The target was the bacterial large ribosomal subunit protein uL29: MKVNEIKEMTVAELDAQLEEIKKEQFNLKLQQVSGQLENPARMKELRRTVARIKTIQNQKKVEG

The starting design was an 89-residue minibinder: PTLLERLLDLAADRMDRRVGVAIDAVRERGDIAALDRARRGVRETASQAKSAIRKDKTAPQAEKRRVIRMVDEAMERSLRALDEEEALQ

Predicted complex (target, then binder):
Amino acid sequence: MKVNEIKEMTVAELDAQLEEIKKEQFNLKLQQVSGQLENPARMKELRRTVARIKTIQNQKKVEG
Amino acid sequence: PTLLERLLDLAADRMDRRVGVAIDAVRERGDIAALDRARRGVRETASQAKSAIRKDKTAPQAEKRRVIRMVDEAMERSLRALDEEEALQ
Repeated sequence: MKVNEIKEMTVAELDAQLEEIKKEQFNLKLQQVSGQLENPARMKELRRTVARIKTIQNQKKVEG
Repeated sequence: PTLLERLLDLAADRMDRRVGVAIDAVRERGDIAALDRARRGVRETASQAKSAIRKDKTAPQAEKRRVIRMVDEAMERSLRALDEEEALQ
């Protein structure tokens, strides 16, 4: 998810995205523990995406 | 701890965190809807953990059934905690 896409979303829409990302992160963690993690780069990508969403969401709350 | 026990612990920890976040949201901000979001999250966490346990090819079926029951028990404890908090509101 790109920064421009995140900026166009409302706080509520970003909360829904964060919930979906947390769900995927948990599933990937279960795969990692089971030795079956197929895409390690995806875990790093999700961590970065969460950080971007939280930063922009906080900016929206302050401005709004 | 065995592999399945590690999966159980991960699920239980995530459920505990979701319950704690929801209770804080209710008590600090009056966000009653956080309880329903937490219920959905707890059930989803249990489903994901049980799916991972069912896919395991290394443990005996009896151990898988036992750990699945333990995941369900953790889920029920979390749901009860959310119900108890809602009753206080």

The site lay on a helical face of the target, where Phe26, Leu30 and Val33 formed a hydrophobic strip beside the charged residues Glu19, Lys22, Lys23 and Lys29. Helix 1 of the binder ran along this face, and helix 2 flanked it at target Lys23, Phe26 and Leu30. All structures and binding effects described here came from computation, and none was measured. Each variant carried one edit to the binder and was compared with the reference, meaning the best design up to that point.

The p.Gln48Trp variant was predicted to associate with the target far less readily than the starting design. On helix 2, the glutamine had rested against target Phe26 and hydrogen-bonded to the backbone of target Lys23. With tryptophan, the binder could not be placed reliably. The bulky indole may not have fitted between the helices in this arrangement, and the edit was dropped.

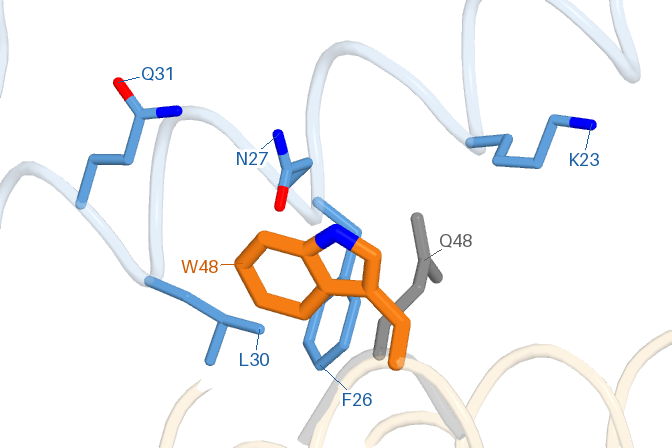
The p.Gln48Trp variant laid onto the earlier pose near target Lys23, Phe26 and Leu30, with the old side chain gray, the new one orange and target residues blue. Throughout, dashed lines are the polar contacts of just the one model drawn; a bond that most other predictions lack is treated as absent in the text.

Predicted binding after p.Glu44Lys was far weaker. The glutamate, also on helix 2, had lain against target Lys23 and formed a salt bridge with it. The variant gave no trustworthy pose, but the likely explanation was that an attractive charge pair had become a repulsive one. The binder kept Glu44.

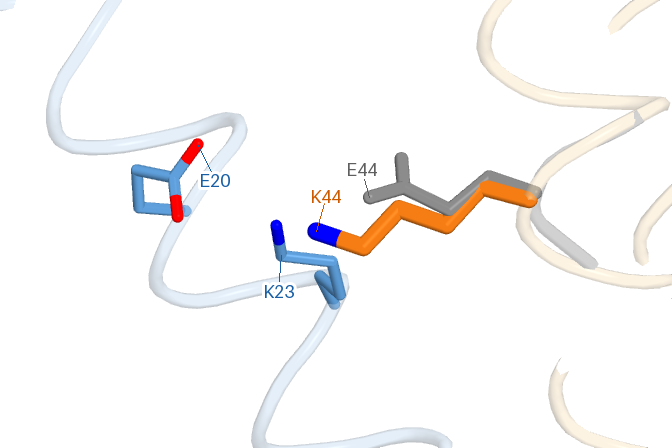
The p.Glu44Lys variant laid onto the earlier pose, beside target Glu20 and Lys23.

With p.Leu7Thr, the modelled binder held the target far less firmly. This helix 1 leucine had covered target Leu30 and Val33, and without it no well-defined complex emerged. Threonine, being shorter and partly polar, probably could not cover that hydrophobic surface. The starting design remained the reference.

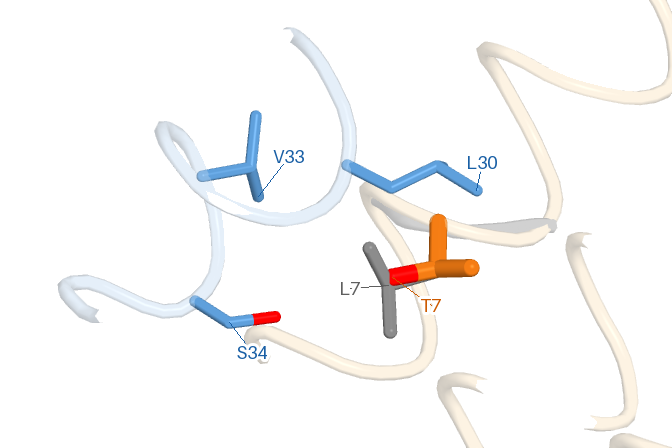
The p.Leu7Thr variant laid onto the earlier pose, beside target Leu30, Val33 and Ser34.

For the p.Arg14Leu variant, the interface was predicted to bind better. The helix 1 arginine had touched target Phe26 and hydrogen-bonded to the backbone of target Lys22, whereas leucine nestled among target Lys22, Lys23 and Phe26. It plausibly suited the aromatic ring and the lysines' hydrocarbon stems without bringing another positive charge near them.

The pose shifted as well. Binder Leu3, Leu4 and Leu7 picked up target Gln32, Val33 and Phe26, respectively, while binder Arg6 left target Val33 and binder Leu10 left target Leu30 and Val33. Some of the gain may have come from this reseating. The variant became the reference.

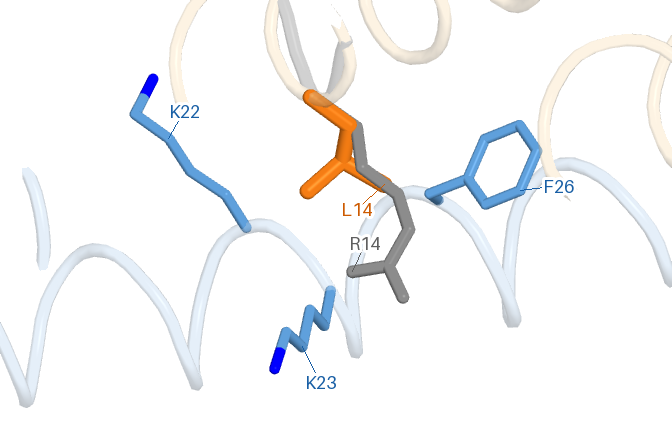
The p.Arg14Leu edit among target Lys22, Lys23 and Phe26, with the old binder laid onto the new pose.

After p.Asp24Arg, computed binding to the target improved. The aspartate, further along helix 1, had made no lasting contact, but arginine formed a salt bridge with target Asp15. That pairing apparently outweighed two other changes: binder Arg17 lost its hydrogen bond to the backbone of the same aspartate, and binder Arg6 came near the like charge of target Lys29. The edit was carried forward.

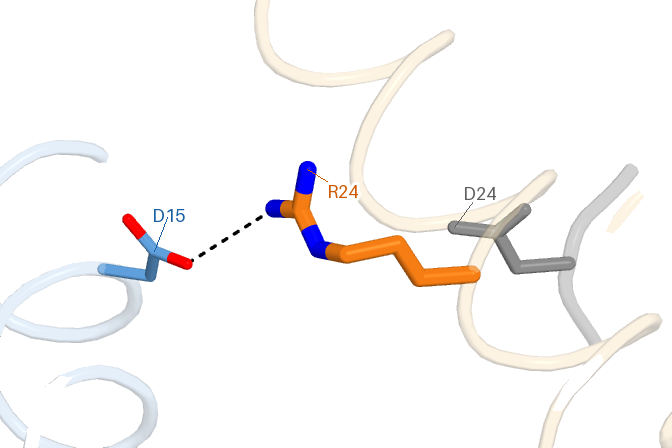
The p.Asp24Arg edit beside target Asp15.

The predicted effect of p.Arg17Val, relative to the reference, was to improve binding. Valine gave up the arginine's salt bridge with target Asp15 but stayed against target Leu18 and Glu19. Nearby on helix 1, binder Arg18, Val21 and Arg24 gained packing against target Glu19, Asp15 and Val11, respectively, and the charge of binder Arg6 no longer crowded target Lys29. Perhaps the smaller side chain let the helix settle closer, with binder Arg24 already supplying a partner for the aspartate. This variant became the reference.

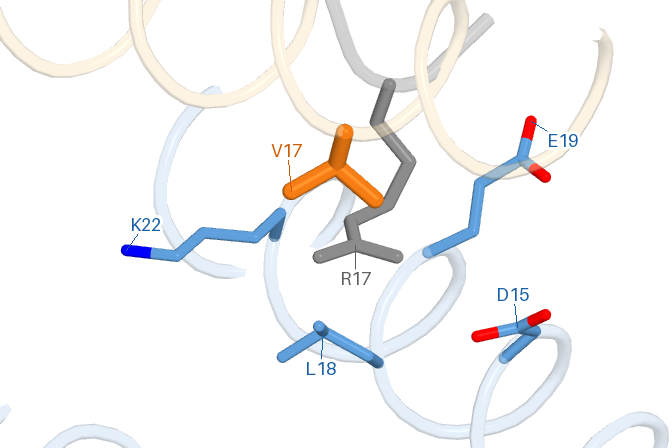
The p.Arg17Val edit among target Asp15, Leu18, Glu19 and Lys22.

The p.Gln48Tyr variant was expected to associate about as readily as the reference. By now the glutamine lay against target Phe26 and Leu30, and tyrosine kept only the Phe26 contact. An aromatic ring could thus be accommodated here, although tyrosine is smaller than tryptophan and was tried in a different pose. The edit was not kept.

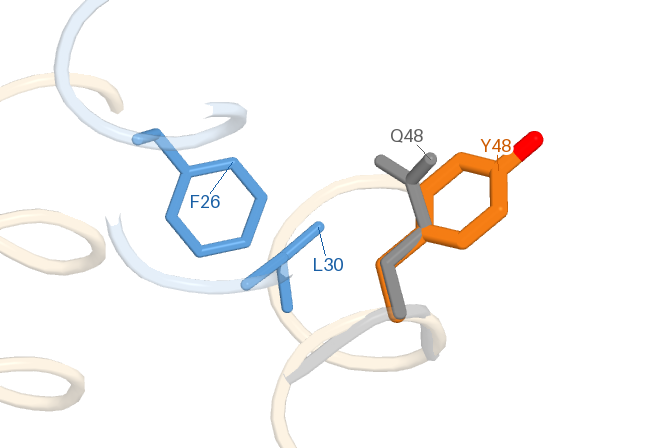
The p.Gln48Tyr edit beside target Phe26 and Leu30.

Modelled binding after p.Asp13Trp was much weaker. The helix 1 aspartate had formed a salt bridge with target Lys22. Tryptophan still leaned on that lysine but offered no countercharge, and binder Val17 lost touch with target Leu18. Added bulk seemed a poor substitute for the charge pair, and the binder retained Asp13.

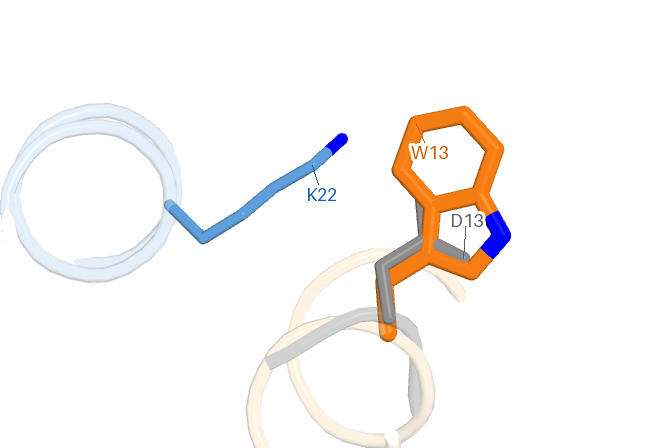
The p.Asp13Trp edit beside target Lys22.

With p.Ala52Phe, the binder was predicted to hold the target about as firmly as before. The helix 2 alanine had only grazed target Leu30 and Val33, while phenylalanine made fuller contact with target Leu30 and Ser34. The contacts did not explain why this extra packing brought no gain, and the alanine stayed.

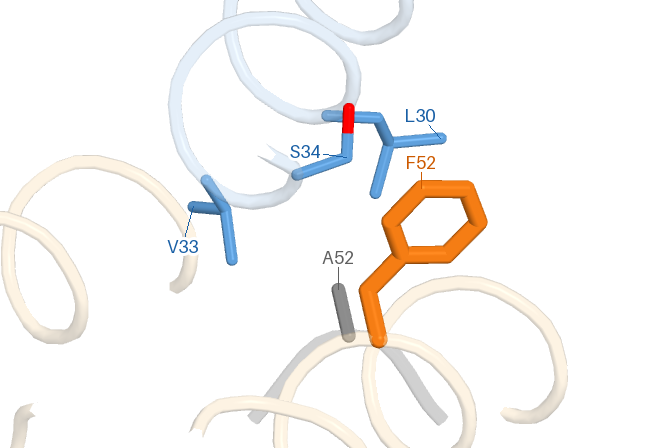
The p.Ala52Phe edit near target Leu30, Val33 and Ser34.

For the p.Leu10Ile variant, the computed interface bound much the same. Both isomers lay against target Gln25, Phe26 and Lys29, although binder Arg6 lost its packing against that lysine. This helix 1 position seemed indifferent to where the hydrophobic side chain branched. The reference was unchanged.

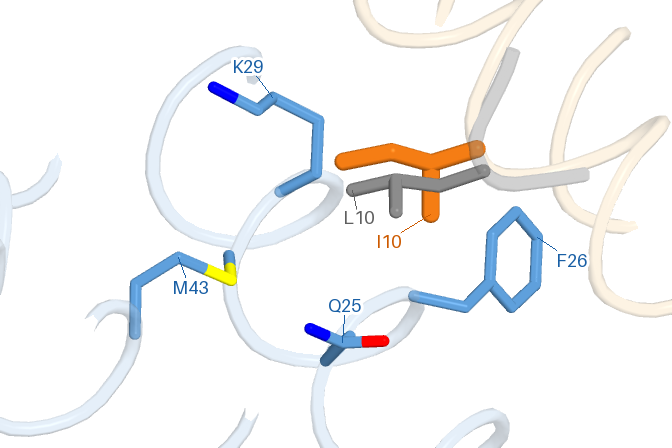
The p.Leu10Ile edit among target Gln25, Phe26, Lys29 and Met43.

After p.Arg6Gln, predicted binding was essentially unchanged. Glutamine preserved the arginine's packing against target Lys29 and added a hydrogen bond to it. Such a bond may earn little where water competes for the same groups, and the edit was not adopted.

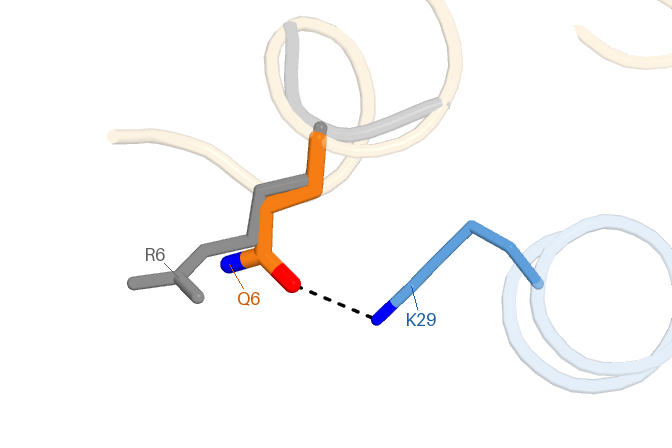
The p.Arg6Gln edit beside target Lys29.

Relative to the reference, p.Leu7Phe did almost nothing to modelled binding. The ring met the same target residues as the leucine: Phe26, Lys29, Leu30 and Val33. Around it, binder Leu10 lost target Phe26, binder Gln48 lost target Leu30, and binder Arg6 exchanged packing against target Lys29 for a close approach of like charges. A larger hydrophobe could apparently do the leucine's job, at some cost to its neighbours. Leucine was retained.

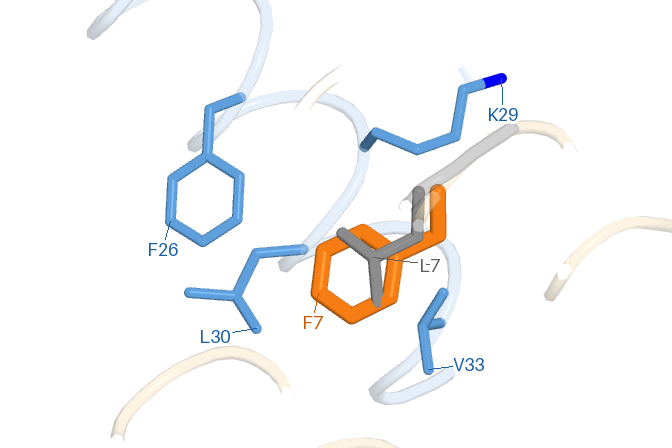
The p.Leu7Phe edit among target Phe26, Lys29, Leu30 and Val33.

The p.Gln48Met variant was computed to associate about as readily as the reference. Methionine, similar in length and also flexible, reproduced the glutamine's contacts with target Phe26 and Leu30. This suggested that the amide was dispensable in the shifted pose, but the edit was not carried forward.

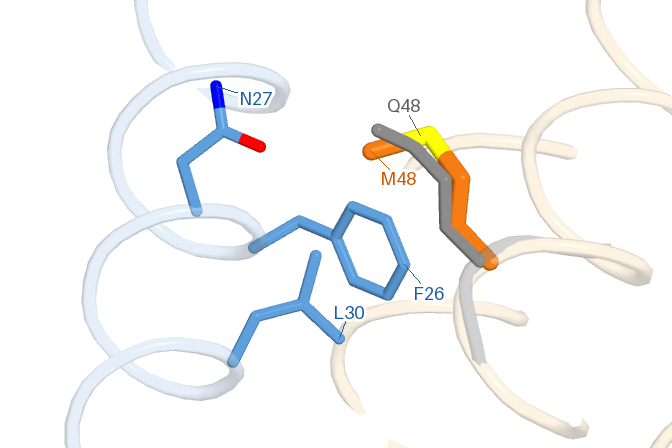
The p.Gln48Met edit near target Phe26, Asn27 and Leu30.

Predicted binding after p.Arg29Gly was about the same. The arginine, far along binder helix 1, had merely brushed target Ala12, and glycine made no persistent contact. The position probably lay too far out to matter much, and the reference stood.

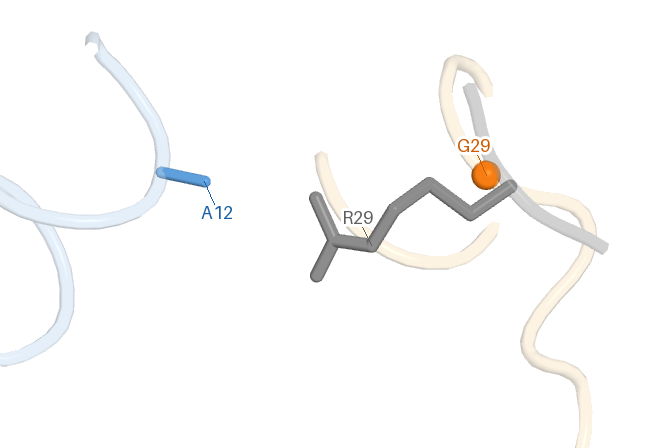
The p.Arg29Gly edit near target Ala12.

With p.Leu3Lys, the modelled binder held on about as firmly. Near the start of helix 1, the leucine had rested against target Gln32 and Val33, whereas lysine only skimmed target Lys29 and Val33. Packing at this rim position seemed to contribute little. The edit was set aside.

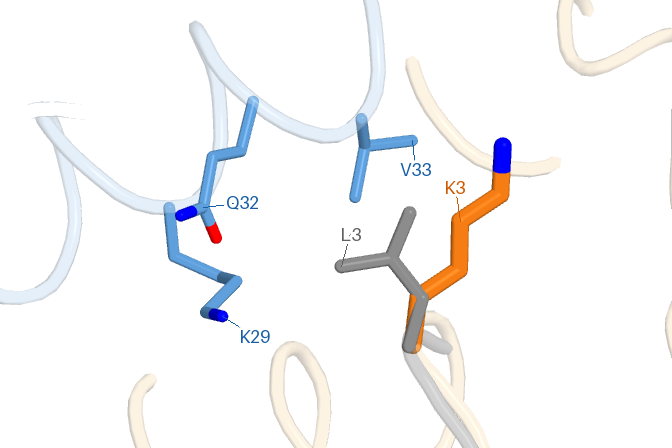
The p.Leu3Lys edit near target Lys29, Gln32 and Val33.

For the p.Ala11Ser variant, the interface was predicted to bind no differently to speak of. Serine touched target Phe26 from helix 1 just as alanine had, so the added hydroxyl was presumably small enough to be accommodated. The reference kept its alanine.

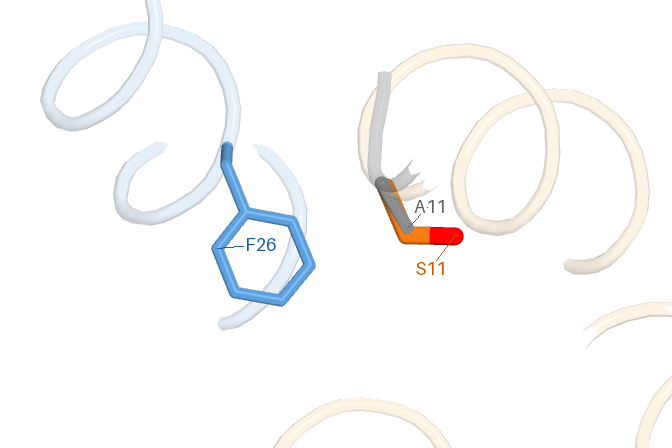
The p.Ala11Ser edit beside target Phe26.

After p.Ala11Tyr, computed binding was roughly unchanged. Tyrosine also met target Phe26, and binder Ala52 gained packing against target Leu30. Meanwhile, binder Gln48 lost target Phe26, and binder Arg24 lost its packing against target Val11 and Asp15. The interface seemed to absorb the larger ring by redistributing contacts, and the edit was not kept.

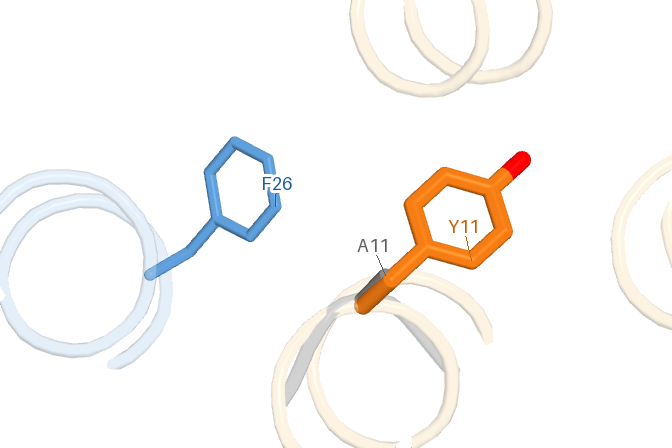
The p.Ala11Tyr edit beside target Phe26.

The predicted effect of p.Leu7Arg was to reduce binding sharply. Arginine stayed against target Lys29 and hydrogen-bonded to the backbone of target Gln32, but abandoned the leucine's contacts with target Phe26, Leu30 and Val33. Binder Leu4 and Gln48 also lost target Val33 and Leu30, respectively, and binder Arg6 approached the like charge of target Lys29. Together with the threonine and phenylalanine variants, this pointed to a need for a sizeable hydrophobe at binder position 7. The edit was rejected.

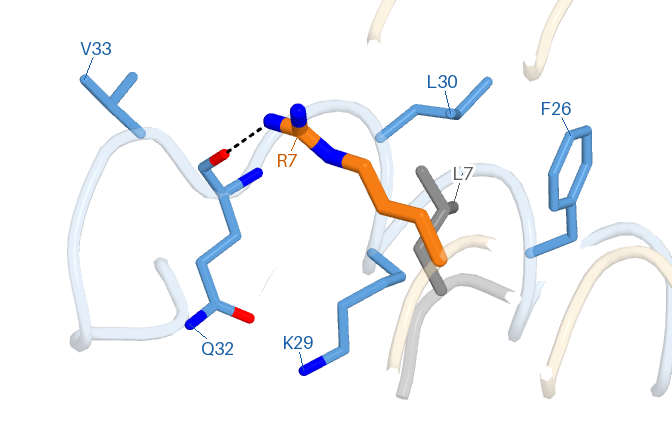
The p.Leu7Arg edit among target Phe26, Lys29, Leu30, Gln32 and Val33.

The p.Arg18Ile variant was expected to associate about as readily as the reference. The arginine had lain against target Glu19 and Lys23, forming a salt bridge with the first while sitting near the positive charge of the second. Isoleucine kept only the packing against the glutamate, and binder Arg6 drew near the charge of target Lys29. Losing an attraction and a repulsion together may have evened out, and the reference stayed as it was.

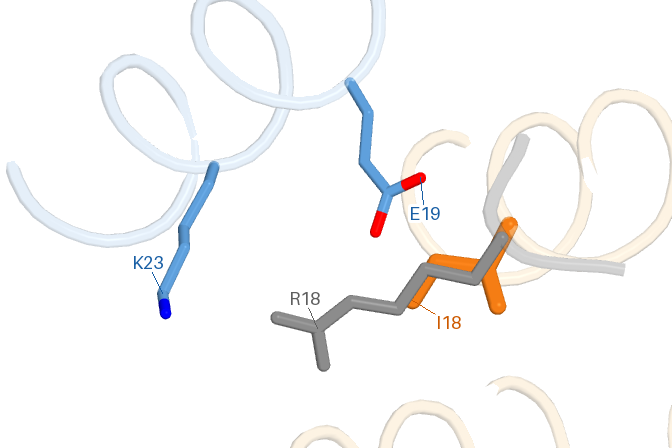
The p.Arg18Ile edit beside target Glu19 and Lys23.

The best design overall combined p.Arg14Leu, p.Asp24Arg and p.Arg17Val, and was predicted to bind far better than the start, with a confidently modelled interface. Its sequence was: PTLLERLLDLAADLMDVRVGVAIRAVRERGDIAALDRARRGVRETASQAKSAIRKDKTAPQAEKRRVIRMVDEAMERSLRALDEEEALQ

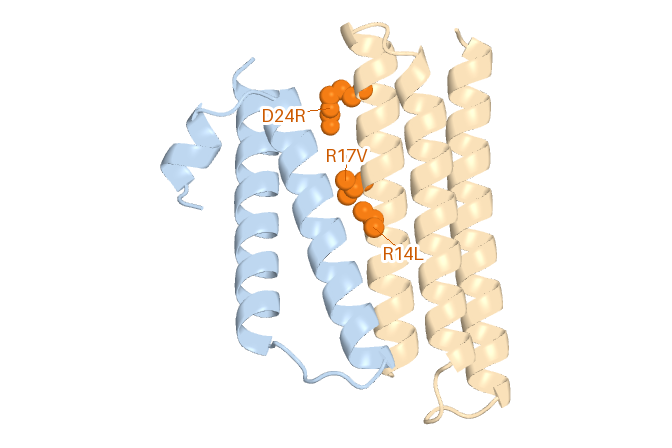
The whole final complex, with the target pale blue, the binder pale orange and the side chains that differ from the start as orange spheres.

Taken together, the predictions favored a binder that covered the target's Phe26, Leu30 and Val33 strip with hydrophobic side chains, mostly from helix 1. Binder position 7 called for a substantial nonpolar residue, either leucine or phenylalanine. Leucine at binder position 14, against target Phe26 and the neighbouring lysines, and valine at 17, against target Leu18 and Glu19, were both preferred to arginine. Binder Leu10, Ala11, Thr45, Gln48 and Ala49 completed the enclosure of target Phe26.

Beside that core, the predictions favored complementary charges: binder Asp13 opposite target Lys22, binder Arg24 opposite target Asp15 and, at least in the starting pose, binder Glu44 opposite target Lys23. They disfavored a small polar or a positively charged side chain at binder position 7, tryptophan at 13 and, in the starting design, lysine at 44 or tryptophan at 48. Binder positions 3, 6, 10, 11, 18, 29 and 52 accepted the replacements tried, as did 48 with tyrosine or methionine, but neither added bulk nor an extra hydrogen bond at these places improved predicted binding.